Designing an antibody Fv against a haloacid dehalogenase-like hydrolase

Target, a haloacid dehalogenase-like hydrolase from Flavobacteriaceae (residues unprefixed): MKISFDFDSTLSEPEMQELALKFISKGVDVSVTTSRREKMQGLNFSNEDLFEVTDKLGINRDKVVFTNFNPKYQYLKDFDMHFDDDEVEINDINNFPIKCIGFFFEPKVNTNLEKQY

Starting Fv (heavy chain H:, light chain L:, each numbered sequentially): VH: QVQLQESGPGLVKPSETLSLTCTVSGGSLSGYIWSWIRQPPGKGLEWIGYIKVGVAANYNPSLRSRVTISVDTSKNQFSLKLSSVTAADTAVYYCARLRTGSPSDPDGKAIWGQGTMVTVSS VL: DIQMTQSPSSLSASVGDRVTITCQASQDIFDFLNWYQQKPGKAPKLLIYDANRLETGVPSRFSGSGSGTDFTFTISSLQPEDIATYYCQQWGSLPLTFGLGTKVDIK

Here is the predicted structure of the unmutated complex.
Amino acid sequence: MKISFDFDSTLSEPEMQELALKFISKGVDVSVTTSRREKMQGLNFSNEDLFEVTDKLGINRDKVVFTNFNPKYQYLKDFDMHFDDDEVEINDINNFPIKCIGFFFEPKVNTNLEKQY
Amino acid sequence: QVQLQESGPGLVKPSETLSLTCTVSGGSLSGYIWSWIRQPPGKGLEWIGYIKVGVAANYNPSLRSRVTISVDTSKNQFSLKLSSVTAADTAVYYCARLRTGSPSDPDGKAIWGQGTMVTVSS
Amino acid sequence: DIQMTQSPSSLSASVGDRVTITCQASQDIFDFLNWYQQKPGKAPKLLIYDANRLETGVPSRFSGSGSGTDFTFTISSLQPEDIATYYCQQWGSLPLTFGLGTKVDIK
């Protein structure tokens, strides 16, 4: 069984980290699939925040897939589940003829902050 | 071995509903993608739609207003309904399990039924 | 909708010949392309999926290559049992679409 999580507003949230740990403890193969770019040449940009979380959870860095803003369904053909806060990505995954099922996650804390701003 | 078999009337009157059932033996419906495809006599292939258990079906936009694909897990079947048929709907209808996963996945193999001819005629 | 331009529409070749069929997509479909074989009166059979992956039980004389918009299907050594119509099918964008087919005959 192979499961994937988005990072921003998904695995960055404690609730999703807790869920990922439960899967890992049961021997499930857990990956991260993010629209972020990997490192940009010539800049001090990095994904340090992402890797701090994946290292904490015990997810190998080679299990982090950077789509560089390409549609995620293109990277999820071999996955059974994907968790994401982006409804467009989830609809694409569920509409495409891949075995992967998308699960929408709405972060409660981020939703409240967005209403304030 | 997993096998698919189409069943239903071979003759349907214009304006009526074409109804087909695909019976799956030797395997589960869950975890796979189940599709209907048709081929008019002497013509190419046309995708009708597909369904995953627990997810709403996806349809070819050209047929979406007339088509319903559904799953009956208790009978291990999935079905096609196409309403308001005309002579243009005369075709061989196939049910299929679509290929999923990498070559290292032994359960991902594509499987097709043998096809059933449906003629729309008064 | 993505249009699939398949070439040639038909061909004849001798047993043992290398046969090449091409498909061109009207827009980028990455590696989301399948190749099917259909013999008269039979259901299509998947030979190649995801542009270059051989389906289980398919002989190794069949292969596929390409990505983006240009794809090639090859039979390295044509056998008498390979008389069929071959279809490409894209799934990089909905709706799923098929090429018009290439009929392969033996001389």

All structures and binding outcomes here are computed predictions, not measurements.

1. What does H:Y50R in CDR-H2 do? Result: Predicted affinity falls sharply. The tyrosine lies against target N95, F96 and P97 and hydrogen-bonds to the backbone of N95 and F96. The mutant cannot be placed reliably, but a flexible, charged arginine is probably a poor substitute for the ring.

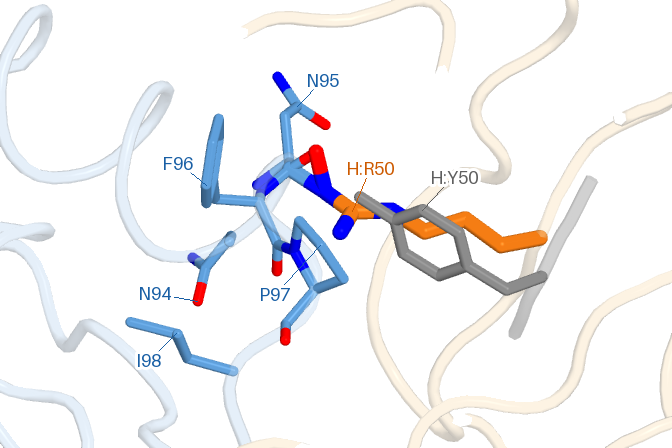
H:Y50R near target N94 to I98, with the old side chain gray, the new one orange and target residues blue. The close-ups each come from a single predicted structure, whose polar contacts are dashed; the text counts only contacts that most of the models share.

2. How does L:D31L in CDR-L1 fare? Result: It comes out behind in the prediction. The aspartate forms a salt bridge with target K77. The new pose is uncertain, but leucine has no charge to offer the lysine, which may explain the loss.

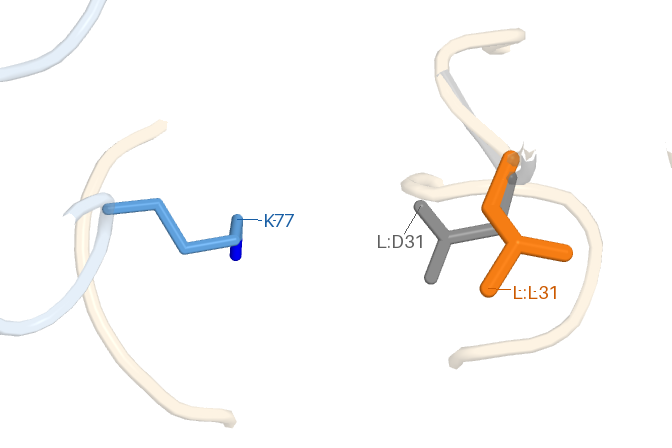
L:D31L beside target K77.

3. What happens when H:Y50I and H:V55F in CDR-H2 join L:F32D in CDR-L1? Result: The predicted effect is strongly negative. Besides the tyrosine, this replaces a valine touching N94 and a phenylalanine resting on Y73, Q74 and K77. Lost aromatic packing is a plausible cause, though no dependable pose emerges and no single mutation can be blamed.

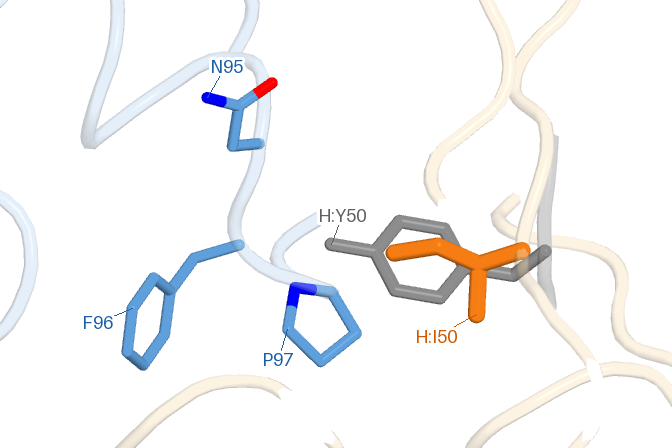
H:Y50I, laid onto the earlier design's pose, with target N95, F96 and P97.

4. What follows from H:I33S in CDR-H1? Result: Predicted affinity decreases. Isoleucine covers the nonpolar P97 and I98. Small, polar serine would probably cover them less well, although its contacts are unresolved.

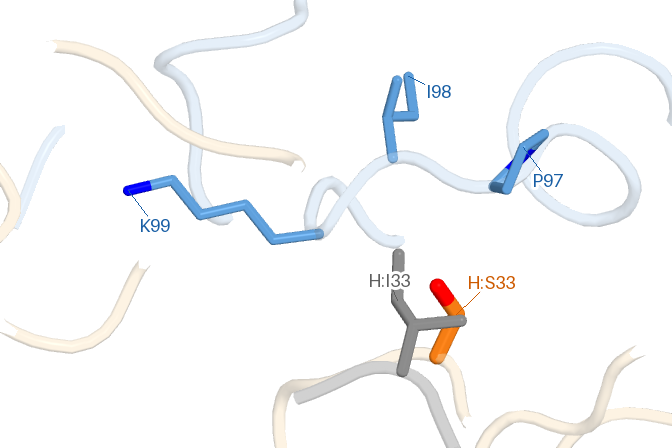
H:I33S with target P97, I98 and K99.

5. How does L:G92L in CDR-L3 compare with the running best? Result: It is predicted to destabilize the complex. The glycine backbone hydrogen-bonds to Y73. A bulky side chain might crowd or reshape the loop, but the model is too uncertain to tell.

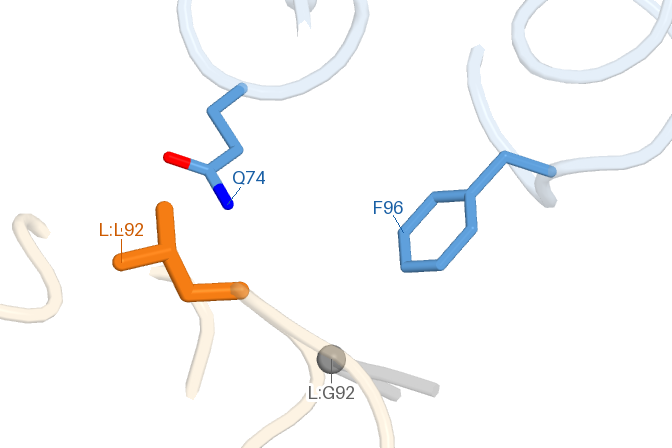
L:G92L near target Q74 and F96.

6. What is the effect of L:D50N in CDR-L2? Result: Predicted affinity falls. The aspartate lies against K77 and forms a salt bridge with it. Asparagine is similar in size but neutral, so even without a reliable pose, the comparison suggests that charge matters.

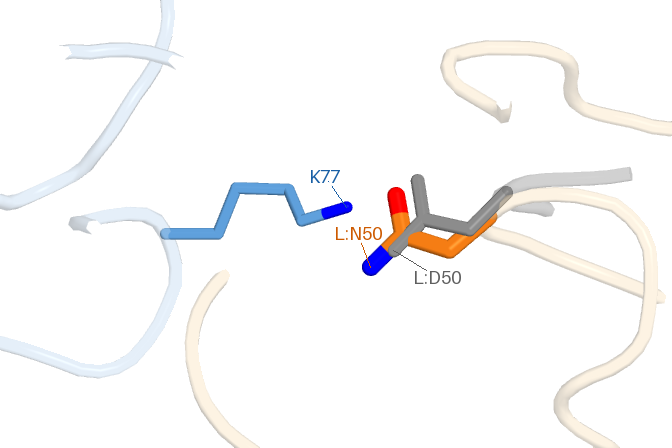
L:D50N beside target K77.

7. What does H:Y50V in CDR-H2 do? Result: The predicted effect is negative. The mutant's placement is unclear, but valine lacks the ring and hydroxyl that tyrosine presents to the N95 to P97 stretch. Hydrophobicity alone seems insufficient here.

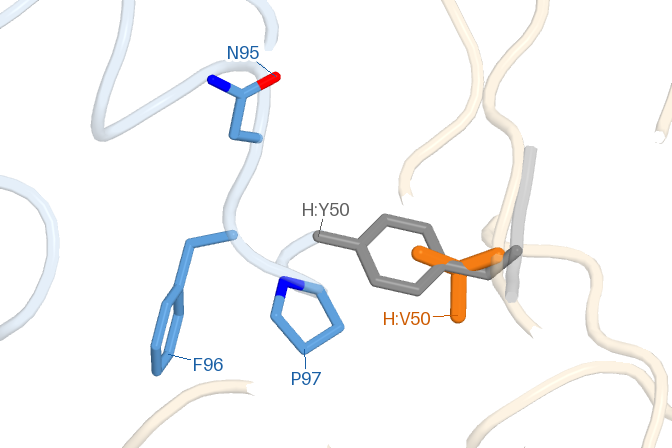
H:Y50V with target N95, F96 and P97.

8. How does H:T100V in CDR-H3 fare? Result: Predicted affinity increases, and this mutant replaces the starting design as the running best. Both residues rest against K99. Valine keeps threonine's branched shape but trades its hydroxyl for a methyl, which may better suit the lysine's hydrocarbon stem.

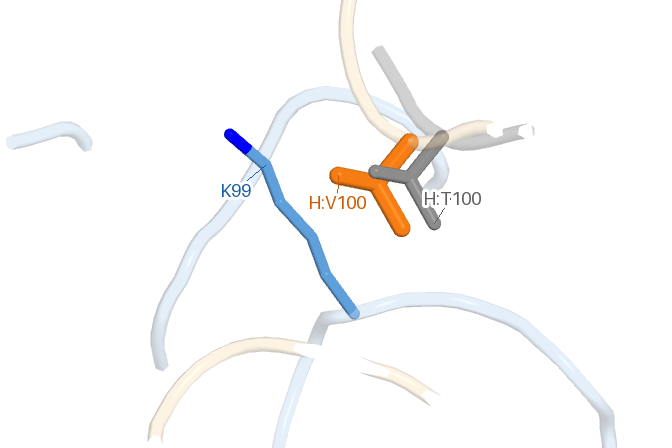
H:T100V beside target K99.

9. What happens with H:V100Q in CDR-H3 plus L:S93Q in CDR-L3? Result: The pair comes out behind in the prediction. The valine sits against K99, while the serine only grazes F96. Giving up a compact nonpolar contact may be the cost, but the new geometry is uncertain and either glutamine could be responsible.

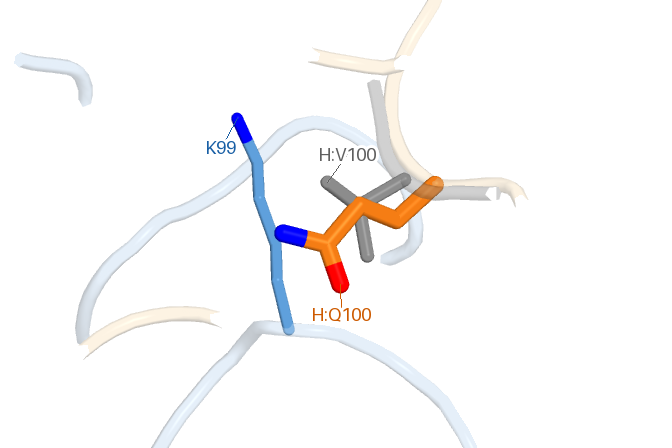
H:V100Q beside target K99.

10. What about H:Y50P in CDR-H2 with H:G101V in CDR-H3? Result: They are predicted to destabilize the complex severely. The tyrosine supplies packing and a hydrogen bond to the N95 backbone, while the glycine just brushes K77, D78 and K99. No trustworthy pose results. Losing the ring could contribute, as could restricting the backbone at either site.

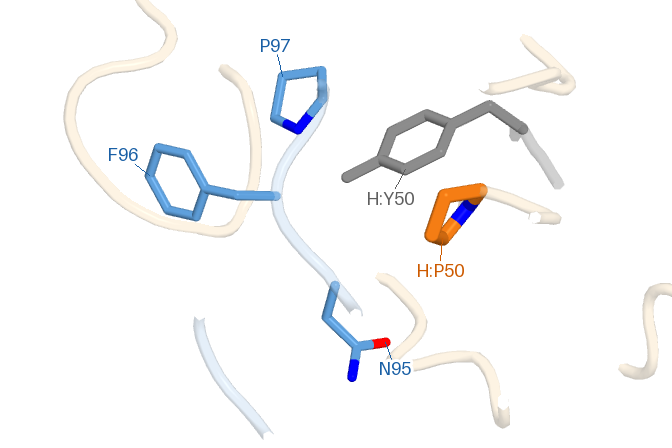
H:Y50P with target N95, F96 and P97.

11. How do L:F30L in CDR-L1 and L:R53K in CDR-L2 act together? Result: Predicted affinity rises, and both enter the running best. Leucine keeps the contact with Q74. The arginine has a salt bridge to D78 in the preceding model, whereas lysine finds no lasting partner. Elsewhere, H:A56 gains packing against N95, and L:F32 and L:W91 against F96. H:K52 loses I101, and L:F32 and L:G92 lose their Y73 contacts. A shift toward F96 may outweigh these losses, but neither mutation can be credited alone.

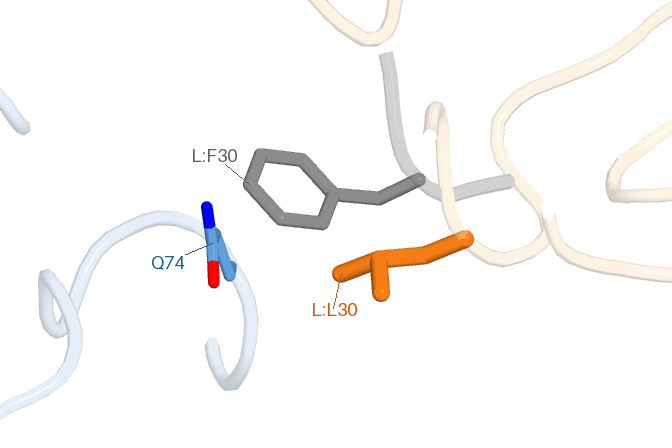
L:F30L beside target Q74.

12. What comes of H:A56L and H:N58T in CDR-H2 with L:D50W in CDR-L2? Result: Predicted affinity decreases. Leucine loses alanine's contact with N95, and threonine loses asparagine's hydrogen bond to that residue's backbone. Tryptophan still lies against K77 but cannot form the salt bridge. These losses apparently outweigh new packing of H:Y50 against N95 and a hydrogen bond from the H:S102 backbone to D78.

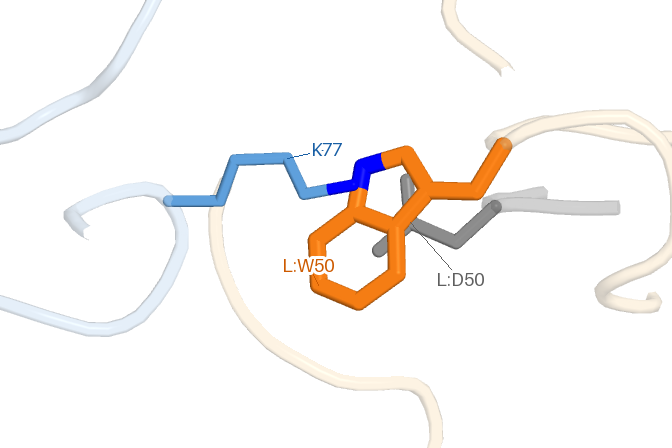
L:D50W beside target K77.

13. How does H:V100E in CDR-H3 combine with L:F32N in CDR-L1? Result: Predicted affinity falls steeply. The valine contacts K99, and the phenylalanine spans Q74, K77 and F96. Glutamate could in principle pair with K99, but there is no reliable structure to show it. Both mutations replace nonpolar surface with polar groups, a likely cost.

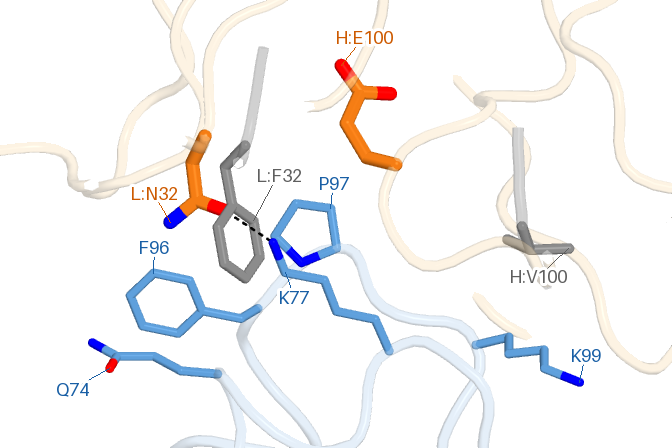
L:F32N and H:V100E with target Q74, K77, F96, P97 and K99.

14. What do H:A57T in CDR-H2, H:P103K in CDR-H3 and L:L94P in CDR-L3 do together? Result: The mutant comes out ahead in the prediction and becomes the running best. Proline settles against F96, where leucine only skimmed N95 and P97. The threonine and lysine, at positions previously without stable contacts, lightly touch N95 and D78 respectively. H:S102 gains backbone and side-chain hydrogen bonds to D78. The added packing and bonds may both help, but the mutations' shares are unknown.

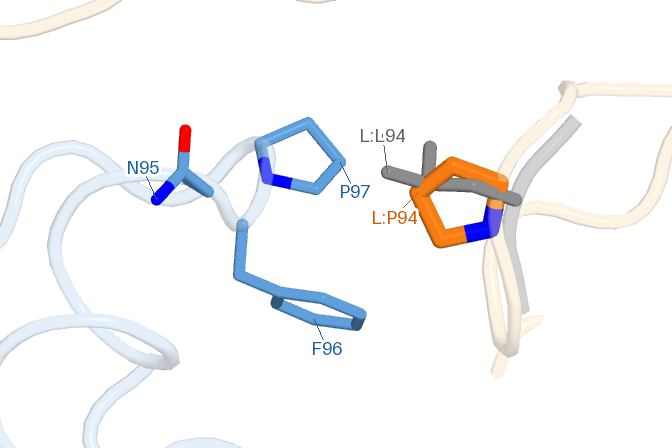
L:L94P with target N95, F96 and P97.

15. What is the effect of L:L96K in CDR-L3? Result: It is predicted to destabilize the complex. Lysine makes fuller contact with P97 than leucine does, but L:P94 loses its packing against F96. That loss, or a charge beside a nonpolar patch, may account for the outcome.

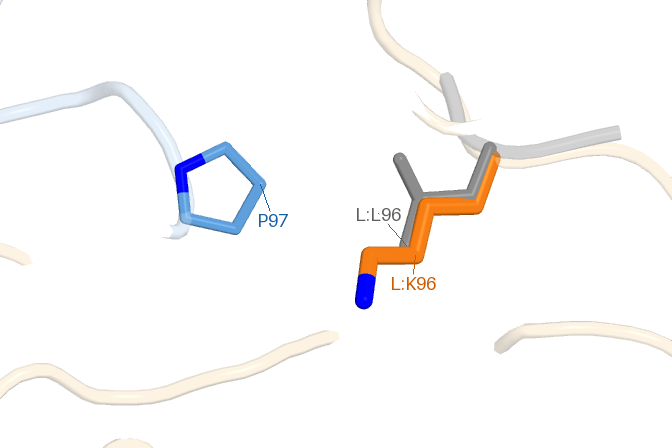
L:L96K beside target P97.

16. How do L:W91K and L:P94L in CDR-L3 fare? Result: Predicted affinity decreases greatly. Tryptophan spans K77, F96, P97 and I98, while lysine merely grazes F96 and P97. Leucine gives up proline's F96 contact. H:N58 gains a hydrogen bond to N95, but H:S102 loses one to D78, and L:K53 sits near the like-charged K77. Reduced hydrophobic packing is probably the main cost.

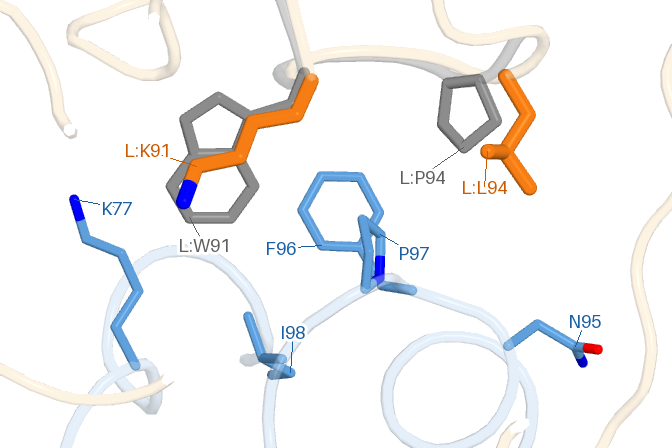
L:W91K and L:P94L with target K77 and N95 to I98.

17. What about L:W91F and L:P94S at the same positions? Result: This mutant comes out far behind in the prediction. Phenylalanine retains only P97 among tryptophan's partners, and serine makes no consistent contact. A smaller aromatic ring may be unable to span the patch, although losing the proline could also matter.

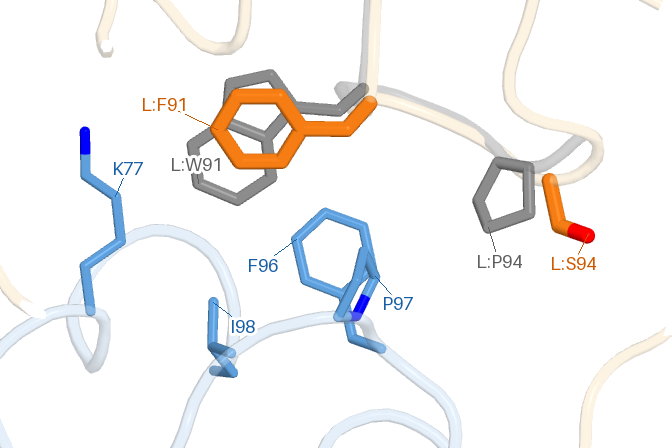
L:W91F and L:P94S with target K77, F96, P97 and I98.

The overall best is mutant 14, carrying H:A57T, H:T100V, H:P103K, L:F30L, L:R53K and L:L94P. It comes out far ahead of the start in the prediction, with a confidently modelled interface.

Final sequence: VH: QVQLQESGPGLVKPSETLSLTCTVSGGSLSGYIWSWIRQPPGKGLEWIGYIKVGVATNYNPSLRSRVTISVDTSKNQFSLKLSSVTAADTAVYYCARLRVGSKSDPDGKAIWGQGTMVTVSS VL: DIQMTQSPSSLSASVGDRVTITCQASQDILDFLNWYQQKPGKAPKLLIYDANKLETGVPSRFSGSGSGTDFTFTISSLQPEDIATYYCQQWGSPPLTFGLGTKVDIK

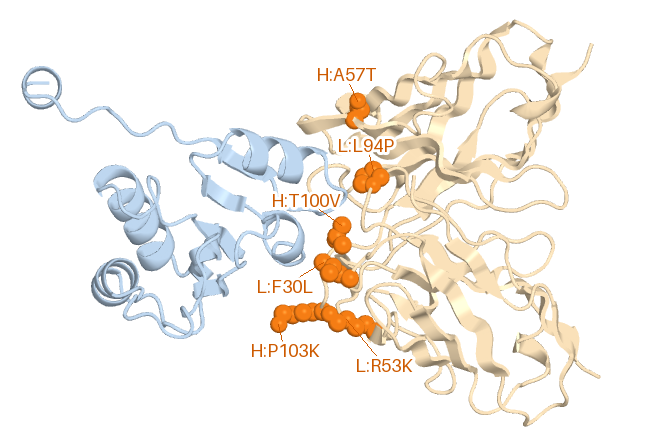
The whole final complex, with the target pale blue, the binder pale orange and side chains that differ from the start as orange spheres.

What does this target want from a binder? The predictions favor broad nonpolar coverage of its F96, P97 and I98 loop by the aromatic L:W91, H:Y50 and L:F32, supported by H:I33 and L:P94. They favor the acidic L:D31 and L:D50 around K77, and the compact, nonpolar H:V100 against K99.

The favored design also hydrogen-bonds to the target backbone through H:Y50, H:K52 and H:N58, and to D78 through H:S102, although H:K52 and H:S102 are never mutated. The predictions argue against replacing the central aromatics, neutralizing either aspartate, or introducing a small polar residue at H:33, bulk at L:92 or positive charge at L:96. Advice on L:F32, L:W91 and L:P94 is less certain because these positions change only alongside others.